Substitutions in a nanobody against a Hymenobacter DUF541 protein

The target was a DUF541 domain-containing protein from Hymenobacter.

Target sequence: MKKLLLLGGCLWALAAQPARAQSHPDVVVLKVLESQLATRIVIARNWGFPEELNVTAGLTGNEATVAQESAKKIQQVLTKLYEQGYAIKSTFGGSAGSPSTLVLVKE

Starting nanobody, numbered sequentially along the chain: QVQLQESGGGLVQAGGSLRLSCAASGNTFSTSSMGWYRQAPGKEREFVAAISSSGRTKYADSVKGRFTISRDNAKNTVYLQMNSLKPEDTAVYYCASGLYLYWGQGTQVTVSS

A model of the two together, with the target as the first chain:
Amino acid sequence: MKKLLLLGGCLWALAAQPARAQSHPDVVVLKVLESQLATRIVIARNWGFPEELNVTAGLTGNEATVAQESAKKIQQVLTKLYEQGYAIKSTFGGSAGSPSTLVLVKE
Amino acid sequence: QVQLQESGGGLVQAGGSLRLSCAASGNTFSTSSMGWYRQAPGKEREFVAAISSSGRTKYADSVKGRFTISRDNAKNTVYLQMNSLKPEDTAVYYCASGLYLYWGQGTQVTVSS
């Protein structure tokens, strides 16, 4: 005897799902890996490809040169993300050799 | 530093095709991913397609099979071939450089039914 009765509520629950509720918030993760003569900046989104910016000392540069240029790049990246509506939600750093991480959200 | 200029938009009937171009100025085009986004009136800007520096591609589900992104690193140009256009593809289309830090001014695509 097949007793399928009846879960009539299941059908209504399926029909009641809001179509737009699943698309936000938008999150960007910025990772900064610093070494003595180089800085790597990685930006990840939930769509598209992760991207990298690299700052290196070059032949005549030094740690101060890398620090100045990486700070300028990070400032430019953050400024553009703020212009697009993102704000920093959380930051955390790793141990030596681990990247520093910034999490930005657009609500 | 990086400037992006879109072209190729216009009015087209449903089922038609358009090819958008985005010329980039700047010294890192060949190492950056490029992408196309669109914004319809009253809606948020949404992802359409992306191409990595090595040529890998991603597409939004709504355009898969109809749109093709490509790049020509010698010309610092990225393209979006849009086929089988629908009225819901009507939007301003924006080119974006990798990191999504630089955007073009946009080009209007209007698909009439």
């Amino acid at each position: 005897m097949k007793k399928l009765l009846l879960l009539g509520g299941c059908l209504w629950a399926l029909a009641a799902q809001p179509a737009r509720a699943q698309s936000h918030p938008d999150v960007v993760v910025l990772k900064v890996l610093e070494s003595q003569l180089a800085t790597r900046i990685v930006i990840a989104r939930n769509w598209g490809f992760p991207e990298e910016l690299n700052v290196t000392a070059g032949l005549t540069g030094n740690e101060a040169t890398v620090a100045q240029e990486s700070a300028k790049k990070i400032q430019q990246v953050l400024t553009k993300l703020y212009e697009q509506g993102y704000a920093i939600k959380s930051t955390f750093g790793g141990s030596a050799g681990s990247p520093s991480t910034l999490v930005l959200v657009k609500e | 530093q990086v400037q992006l200029q879109e072209s190729g938009g216009g009015l087209v009937q449903a089922g038609g095709s358009l090819r958008l171009s985005c010329a980039a100025s700047g010294n890192t085009f060949s190492t950056s991913s490029m992408g196309w986004y669109r914004q319809a009136p009253g809606k948020e800007r949404e992802f359409v397609a992306a191409i990595s520096s090595s040529g890998r591609t991603k597409y939004a589900d709504s355009v898969k099979g109809r749109f093709t992104i490509s790049r020509d690193n010698a010309k610092n140009t990225v393209y979006l071939q849009m086929n089988s256009l629908k009225p819901e593809d009507t939007a301003v289309y924006y080119c974006a450089s990798g990191l999504y830090l630089y955007w073009g001014q946009g080009t209007q695509v209007t698909v009439s039914s």

All structures and binding outcomes described here were computed, not measured.

The first design combined Thr57Met in CDR2 with Ser97Pro and Leu99Ser in CDR3. With these in place, the binder was predicted to far outperform the starting nanobody, which could not be placed reliably on the target. Binder Ser99 made a backbone hydrogen bond to target Arg45 and lay against target Glu51. Met57 only grazed target Phe49, and Pro97 had no lasting contact. No single substitution could take the credit here, and all three were carried forward in the running best.

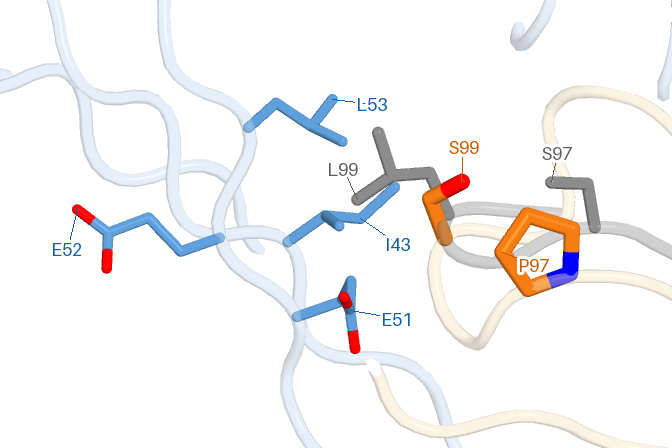
Leu99Ser and Ser97Pro, with old side chains in gray, new ones in orange, and target Ile43, Glu51, Glu52 and Leu53 in blue. The close-ups each come from a single predicted structure, whose polar contacts are dashed; the text follows the consensus of the predictions, so the two can differ.

When it came to Tyr100Trp in CDR3, predicted binding got far worse. Tyr100 had rested against target Arg45 and Trp47 and made backbone hydrogen bonds to target Arg45 and Gln84. The binder shifted, and tryptophan held no stable contact, suggesting that its larger ring did not fit this site.

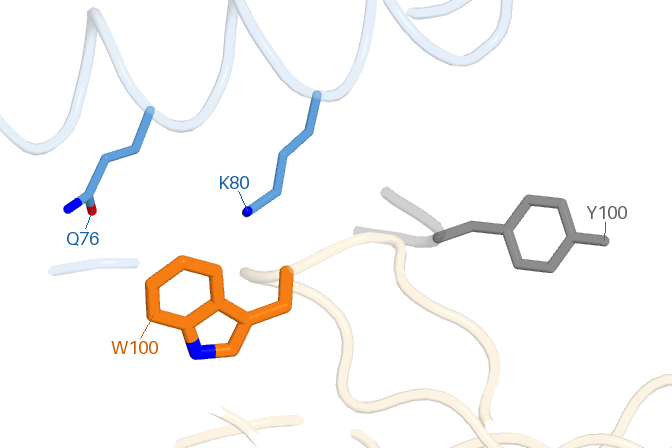
Tyr100Trp with target Gln76 and Lys80, the old binder overlaid on the new pose.

For Ser33Pro in CDR1, the prediction was essentially unaltered binding. Proline kept serine's contact with target Phe49 but replaced its hydrogen bonds to target Glu51 with packing. The binder moved, and its Ser99 gained hydrogen bonds to that glutamate and contact with target Ile43, which may have offset the loss. The running best stayed as it was.

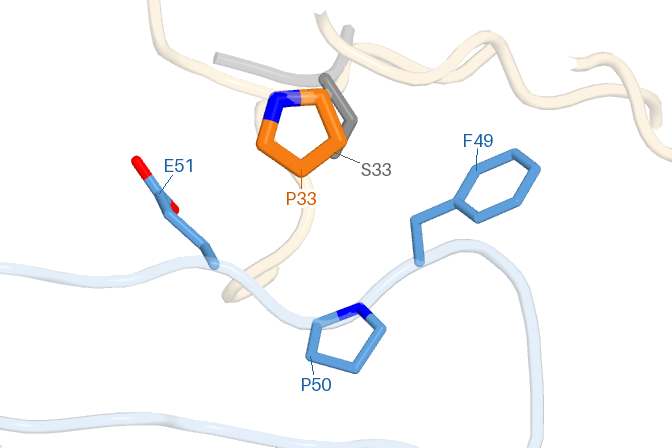
Ser33Pro with target Phe49, Pro50 and Glu51.

Given Tyr100Gln, the design was expected to surpass the running best. Glutamine retained the packing against target Arg45 and the backbone hydrogen bond to target Gln84, while losing tyrosine's other contacts. In the shifted pose, binder Ser99 reached target Ile43, and binder Ser33 traded its hydrogen bonds to target Glu51 for bonds to the backbone of target Phe49 and Pro50. A slimmer, flexible side chain may have let the loops settle better. Gln100 was carried forward.

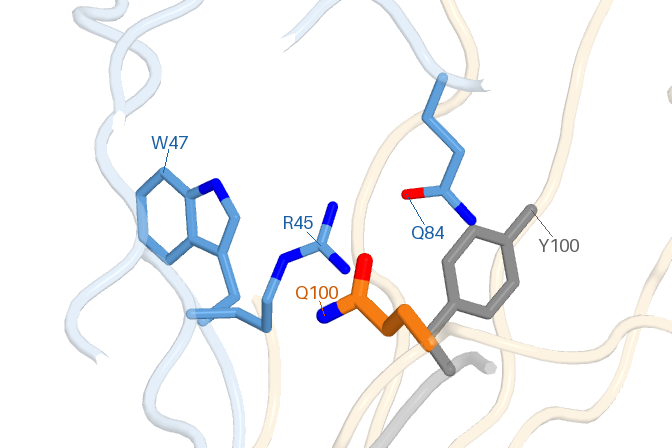
Tyr100Gln with target Arg45, Trp47 and Gln84.

When the binder carried Gly98Leu in CDR3, its predicted affinity fell sharply. Gly98 had just brushed target Arg45, Phe49 and Glu51, and with leucine no dependable complex emerged. Glycine needs little room and permits unusual backbone angles, and either property could have mattered.

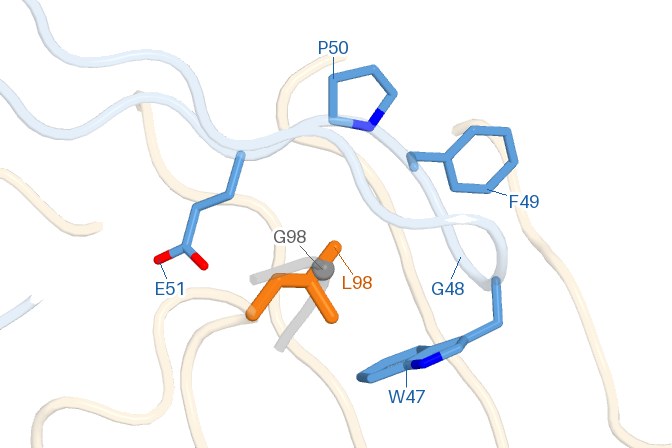
Gly98Leu with target Trp47, Gly48, Phe49, Pro50 and Glu51.

With Ser52Thr in CDR2 and Gly98Pro and Leu101Arg in CDR3, the binder was predicted to underperform the running best by a wide margin. Ser52 had lain against target Phe49, and Leu101 against Val77, Lys80 and Leu81 of a target helix, but this design had no reliable placement. A charge on that largely nonpolar patch or a constrained backbone at position 98 could have been responsible, though the effects could not be separated.

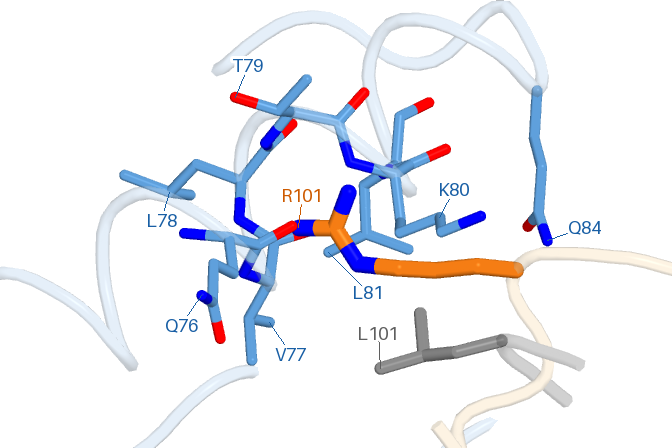
Leu101Arg overlaid on the earlier pose, with target residues including Val77, Lys80, Leu81 and Gln84.

As for Met57Thr, which restored the starting residue, predicted binding stayed about where it was. Both side chains only skimmed target Phe49, so methionine appeared to contribute little in this background. The running best retained Met57.

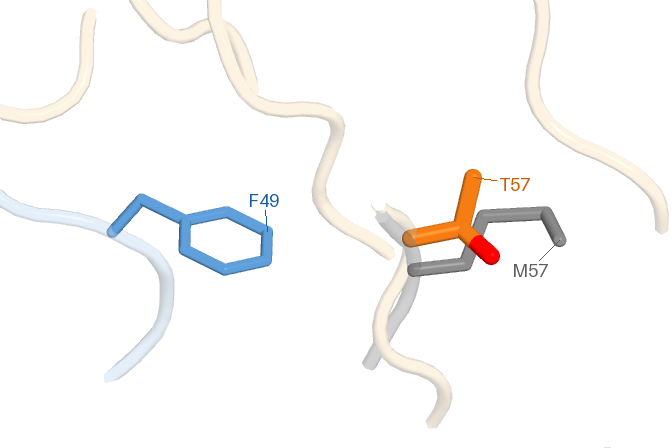
Met57Thr with target Phe49.

The next design joined Met57Thr, Ser99Lys and Gln100Tyr, and the computed result was greatly impaired binding. No convincing pose remained. Ser99 had fitted against target Ile43 and Glu51 while hydrogen bonding to target Arg45 and Glu51. Thr57 and Tyr100 had each been compatible with a defined pose, so suspicion fell on lysine, perhaps too long for the site despite the nearby negative charge. It was not tested alone, however.

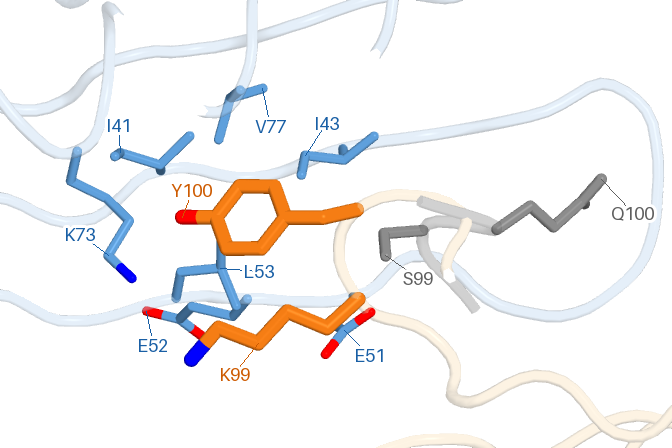
Gln100Tyr and Ser99Lys overlaid on the earlier pose, with target residues including Ile43, Glu51, Leu53 and Val77.

Given Ser33Pro again, now alongside Gln100, the design was expected to bind better than the running best. Serine's hydrogen bonds to the backbone of target Phe49 and Pro50 disappeared, and proline packed against target Phe49 and Glu51. Binder Phe47 and Lys58 also stopped packing against target Gly48. This time serine had no bonds to the glutamate to give up, which may explain why a previously neutral substitution helped. Pro33 joined the running best.

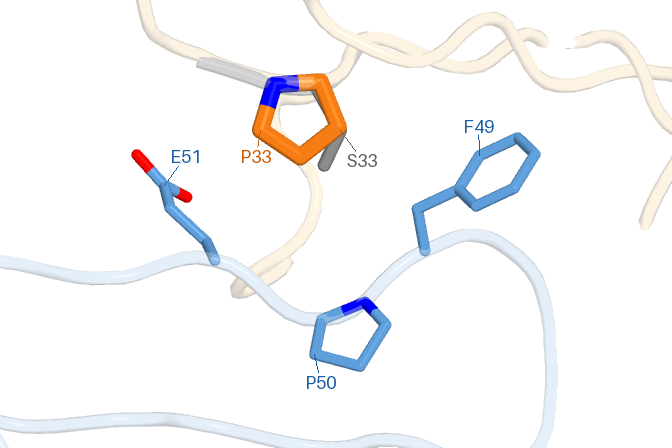
Ser33Pro beside target Phe49, Pro50 and Glu51.

When the binder carried Gly98Ser, its modelled affinity fell. In the running best, Gly98 made a backbone hydrogen bond to target Glu51. Serine bonded to the backbone of target Phe49 instead, and binder Ser32 also lost its hydrogen bond to the glutamate. Even a small side chain seemed to disturb this polar network.

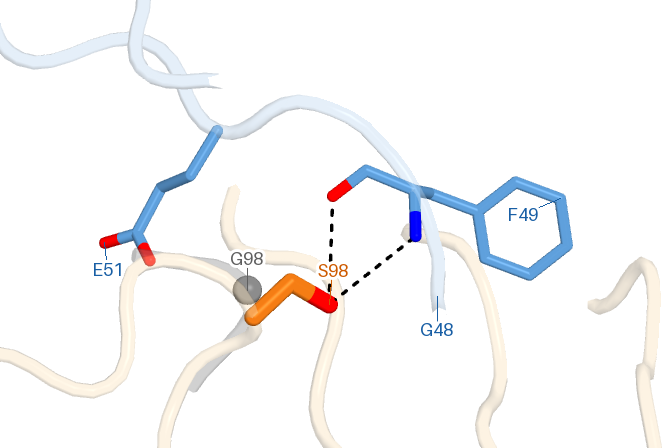
Gly98Ser with target Gly48, Phe49 and Glu51.

With Leu101Lys in place, the binder was predicted to perform far below the running best. Leucine had nestled against target Val77 and Leu81, whereas the lysine design could not be positioned with confidence. The likely cause was the cost of bringing a charged group onto a hydrophobic surface, possibly compounded by repulsion from target Lys80.

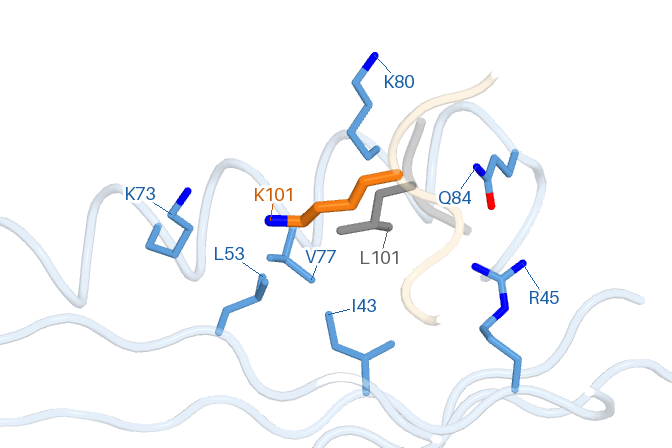
Leu101Lys overlaid on the earlier pose, with target residues including Arg45, Val77, Lys80 and Gln84.

When it came to Lys58Leu in CDR2 together with Gly98Lys and Tyr102Gln in CDR3, predicted binding got much worse. Lys58 had hydrogen bonded to the backbone of target Gly48 and leaned on target Phe49, while Tyr102 had rested on target Lys80. The new design had no trustworthy pose. Losing Gly98 might have been enough, so little could be concluded about the other two positions.

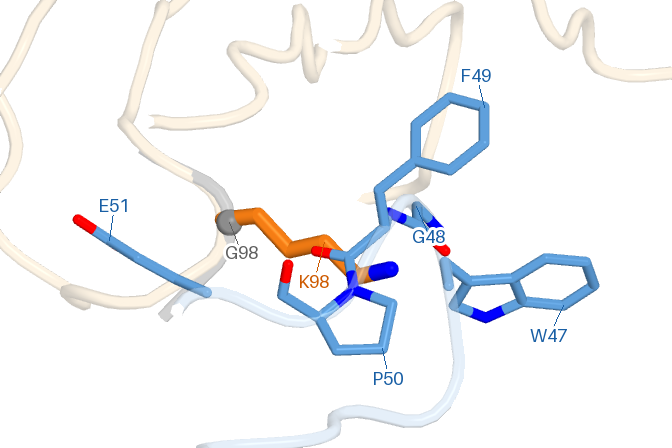
Gly98Lys overlaid on the earlier pose, with target Trp47 through Glu51.

For Gly98Gln, the prediction was severely impaired binding. Glutamine kept the backbone hydrogen bond to target Glu51, added bonds to target Arg45, Trp47 and Phe49, and packed along that loop. Meanwhile, binder Ser32 lost its bond to target Glu51, and binder Ser99 lost its contacts with target Ile43 and Arg45. The new contacts apparently came at the expense of more valuable ones.

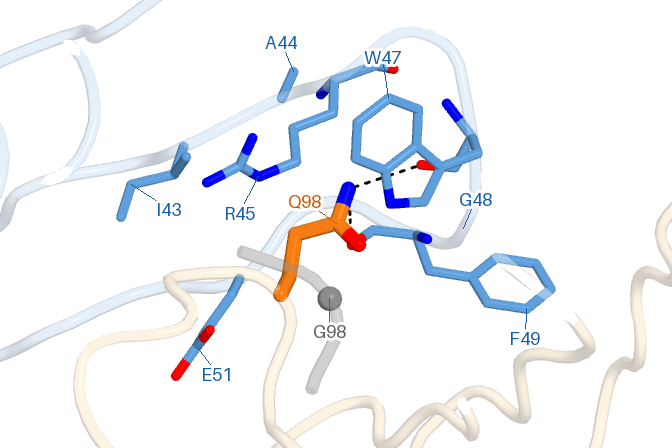
Gly98Gln with target residues including Ile43, Arg45, Trp47, Phe49 and Glu51.

Given Pro97Gly, the design was expected to fall far short of the running best. Proline had scarcely reached target Glu51, and glycine made no persistent contact, so direct interactions explained little. Binder Ser99 gained hydrogen bonds to the target backbone but stopped packing against target Glu51, and binder Leu101 lost contact with target Val77. Proline may have been holding CDR3 in a shape that flexible glycine could not maintain.

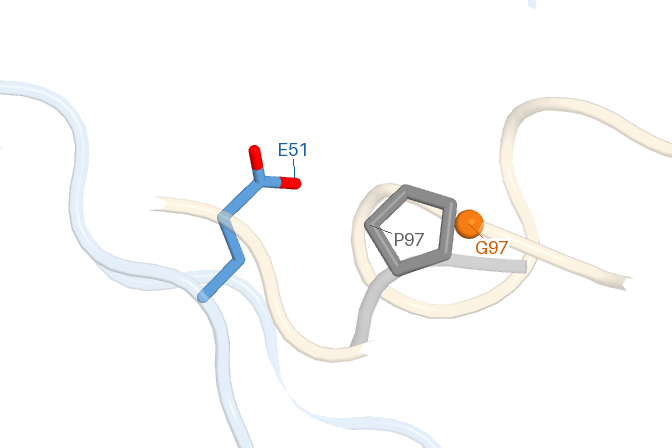
Pro97Gly with target Glu51.

When the binder carried Gln100Asp, its predicted affinity dropped steeply. In the running best, Gln100 lay against target Arg45, hydrogen bonded to the backbone of target Trp47, and made a backbone hydrogen bond to target Gln84. Aspartate might have seemed a good partner for the arginine, yet it gave no reliable complex. It is shorter than glutamine, costly to bury and unable to donate a side-chain hydrogen bond, any of which could have contributed.

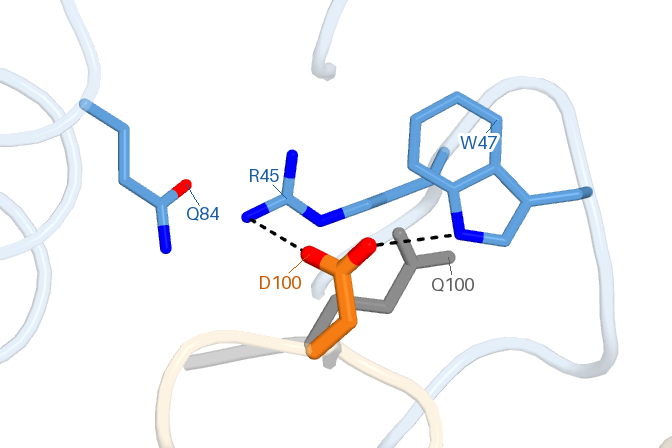
Gln100Asp with target Arg45, Trp47 and Gln84.

With Pro97Ser in place, restoring the starting residue, the binder was predicted to underperform the running best. This was so even though serine gained a hydrogen bond to target Glu51 and binder Leu101 gained contact with target Lys80. The contacts did not explain the loss, but the order of proline, then serine, then glycine was consistent with a benefit from backbone stiffness.

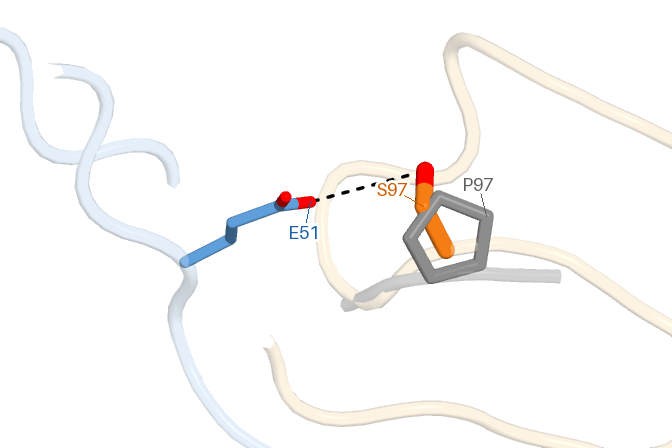
Pro97Ser with target Glu51.

The best design overall carried Ser33Pro, Thr57Met, Ser97Pro, Leu99Ser and Tyr100Gln. It was predicted to bind far better than the starting nanobody, and its interface was modelled with moderate confidence.

Final sequence: QVQLQESGGGLVQAGGSLRLSCAASGNTFSTSPMGWYRQAPGKEREFVAAISSSGRMKYADSVKGRFTISRDNAKNTVYLQMNSLKPEDTAVYYCAPGSQLYWGQGTQVTVSS

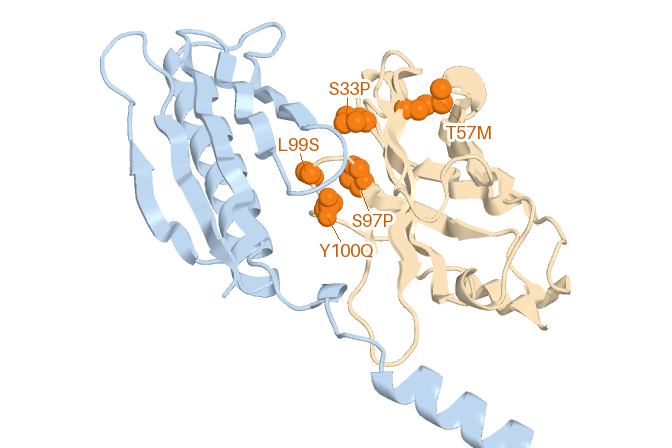
The whole final complex, with the target in pale blue, the binder in pale orange, and side chains that differ from the start as orange spheres.

Taken together, the predictions favored a binder whose CDR3 bridged the target stretch from Ile43 to Glu51 and the target helix bearing Val77 to Gln84. In that binder loop they favored rigid proline at 97, glycine at 98, small polar serine at 99, neutral glutamine at 100 and hydrophobic leucine at 101, although serine was never assessed in isolation. Once Gln100 was present, they also preferred proline at binder position 33, against target Phe49 and Glu51.

Around this core, binder Ala50, Ser52, Arg56 and Lys58 surrounded target Phe49, while binder Ser32, Phe47 and Tyr102 met target Glu51, Trp47 and Lys80, respectively. None of these was varied alone, and position 57 accepted either methionine or threonine. The predictions argued against replacing Gly98, loosening the backbone at 97, placing tryptophan or aspartate at 100, or putting a positive charge at 101 and, less certainly, at 99.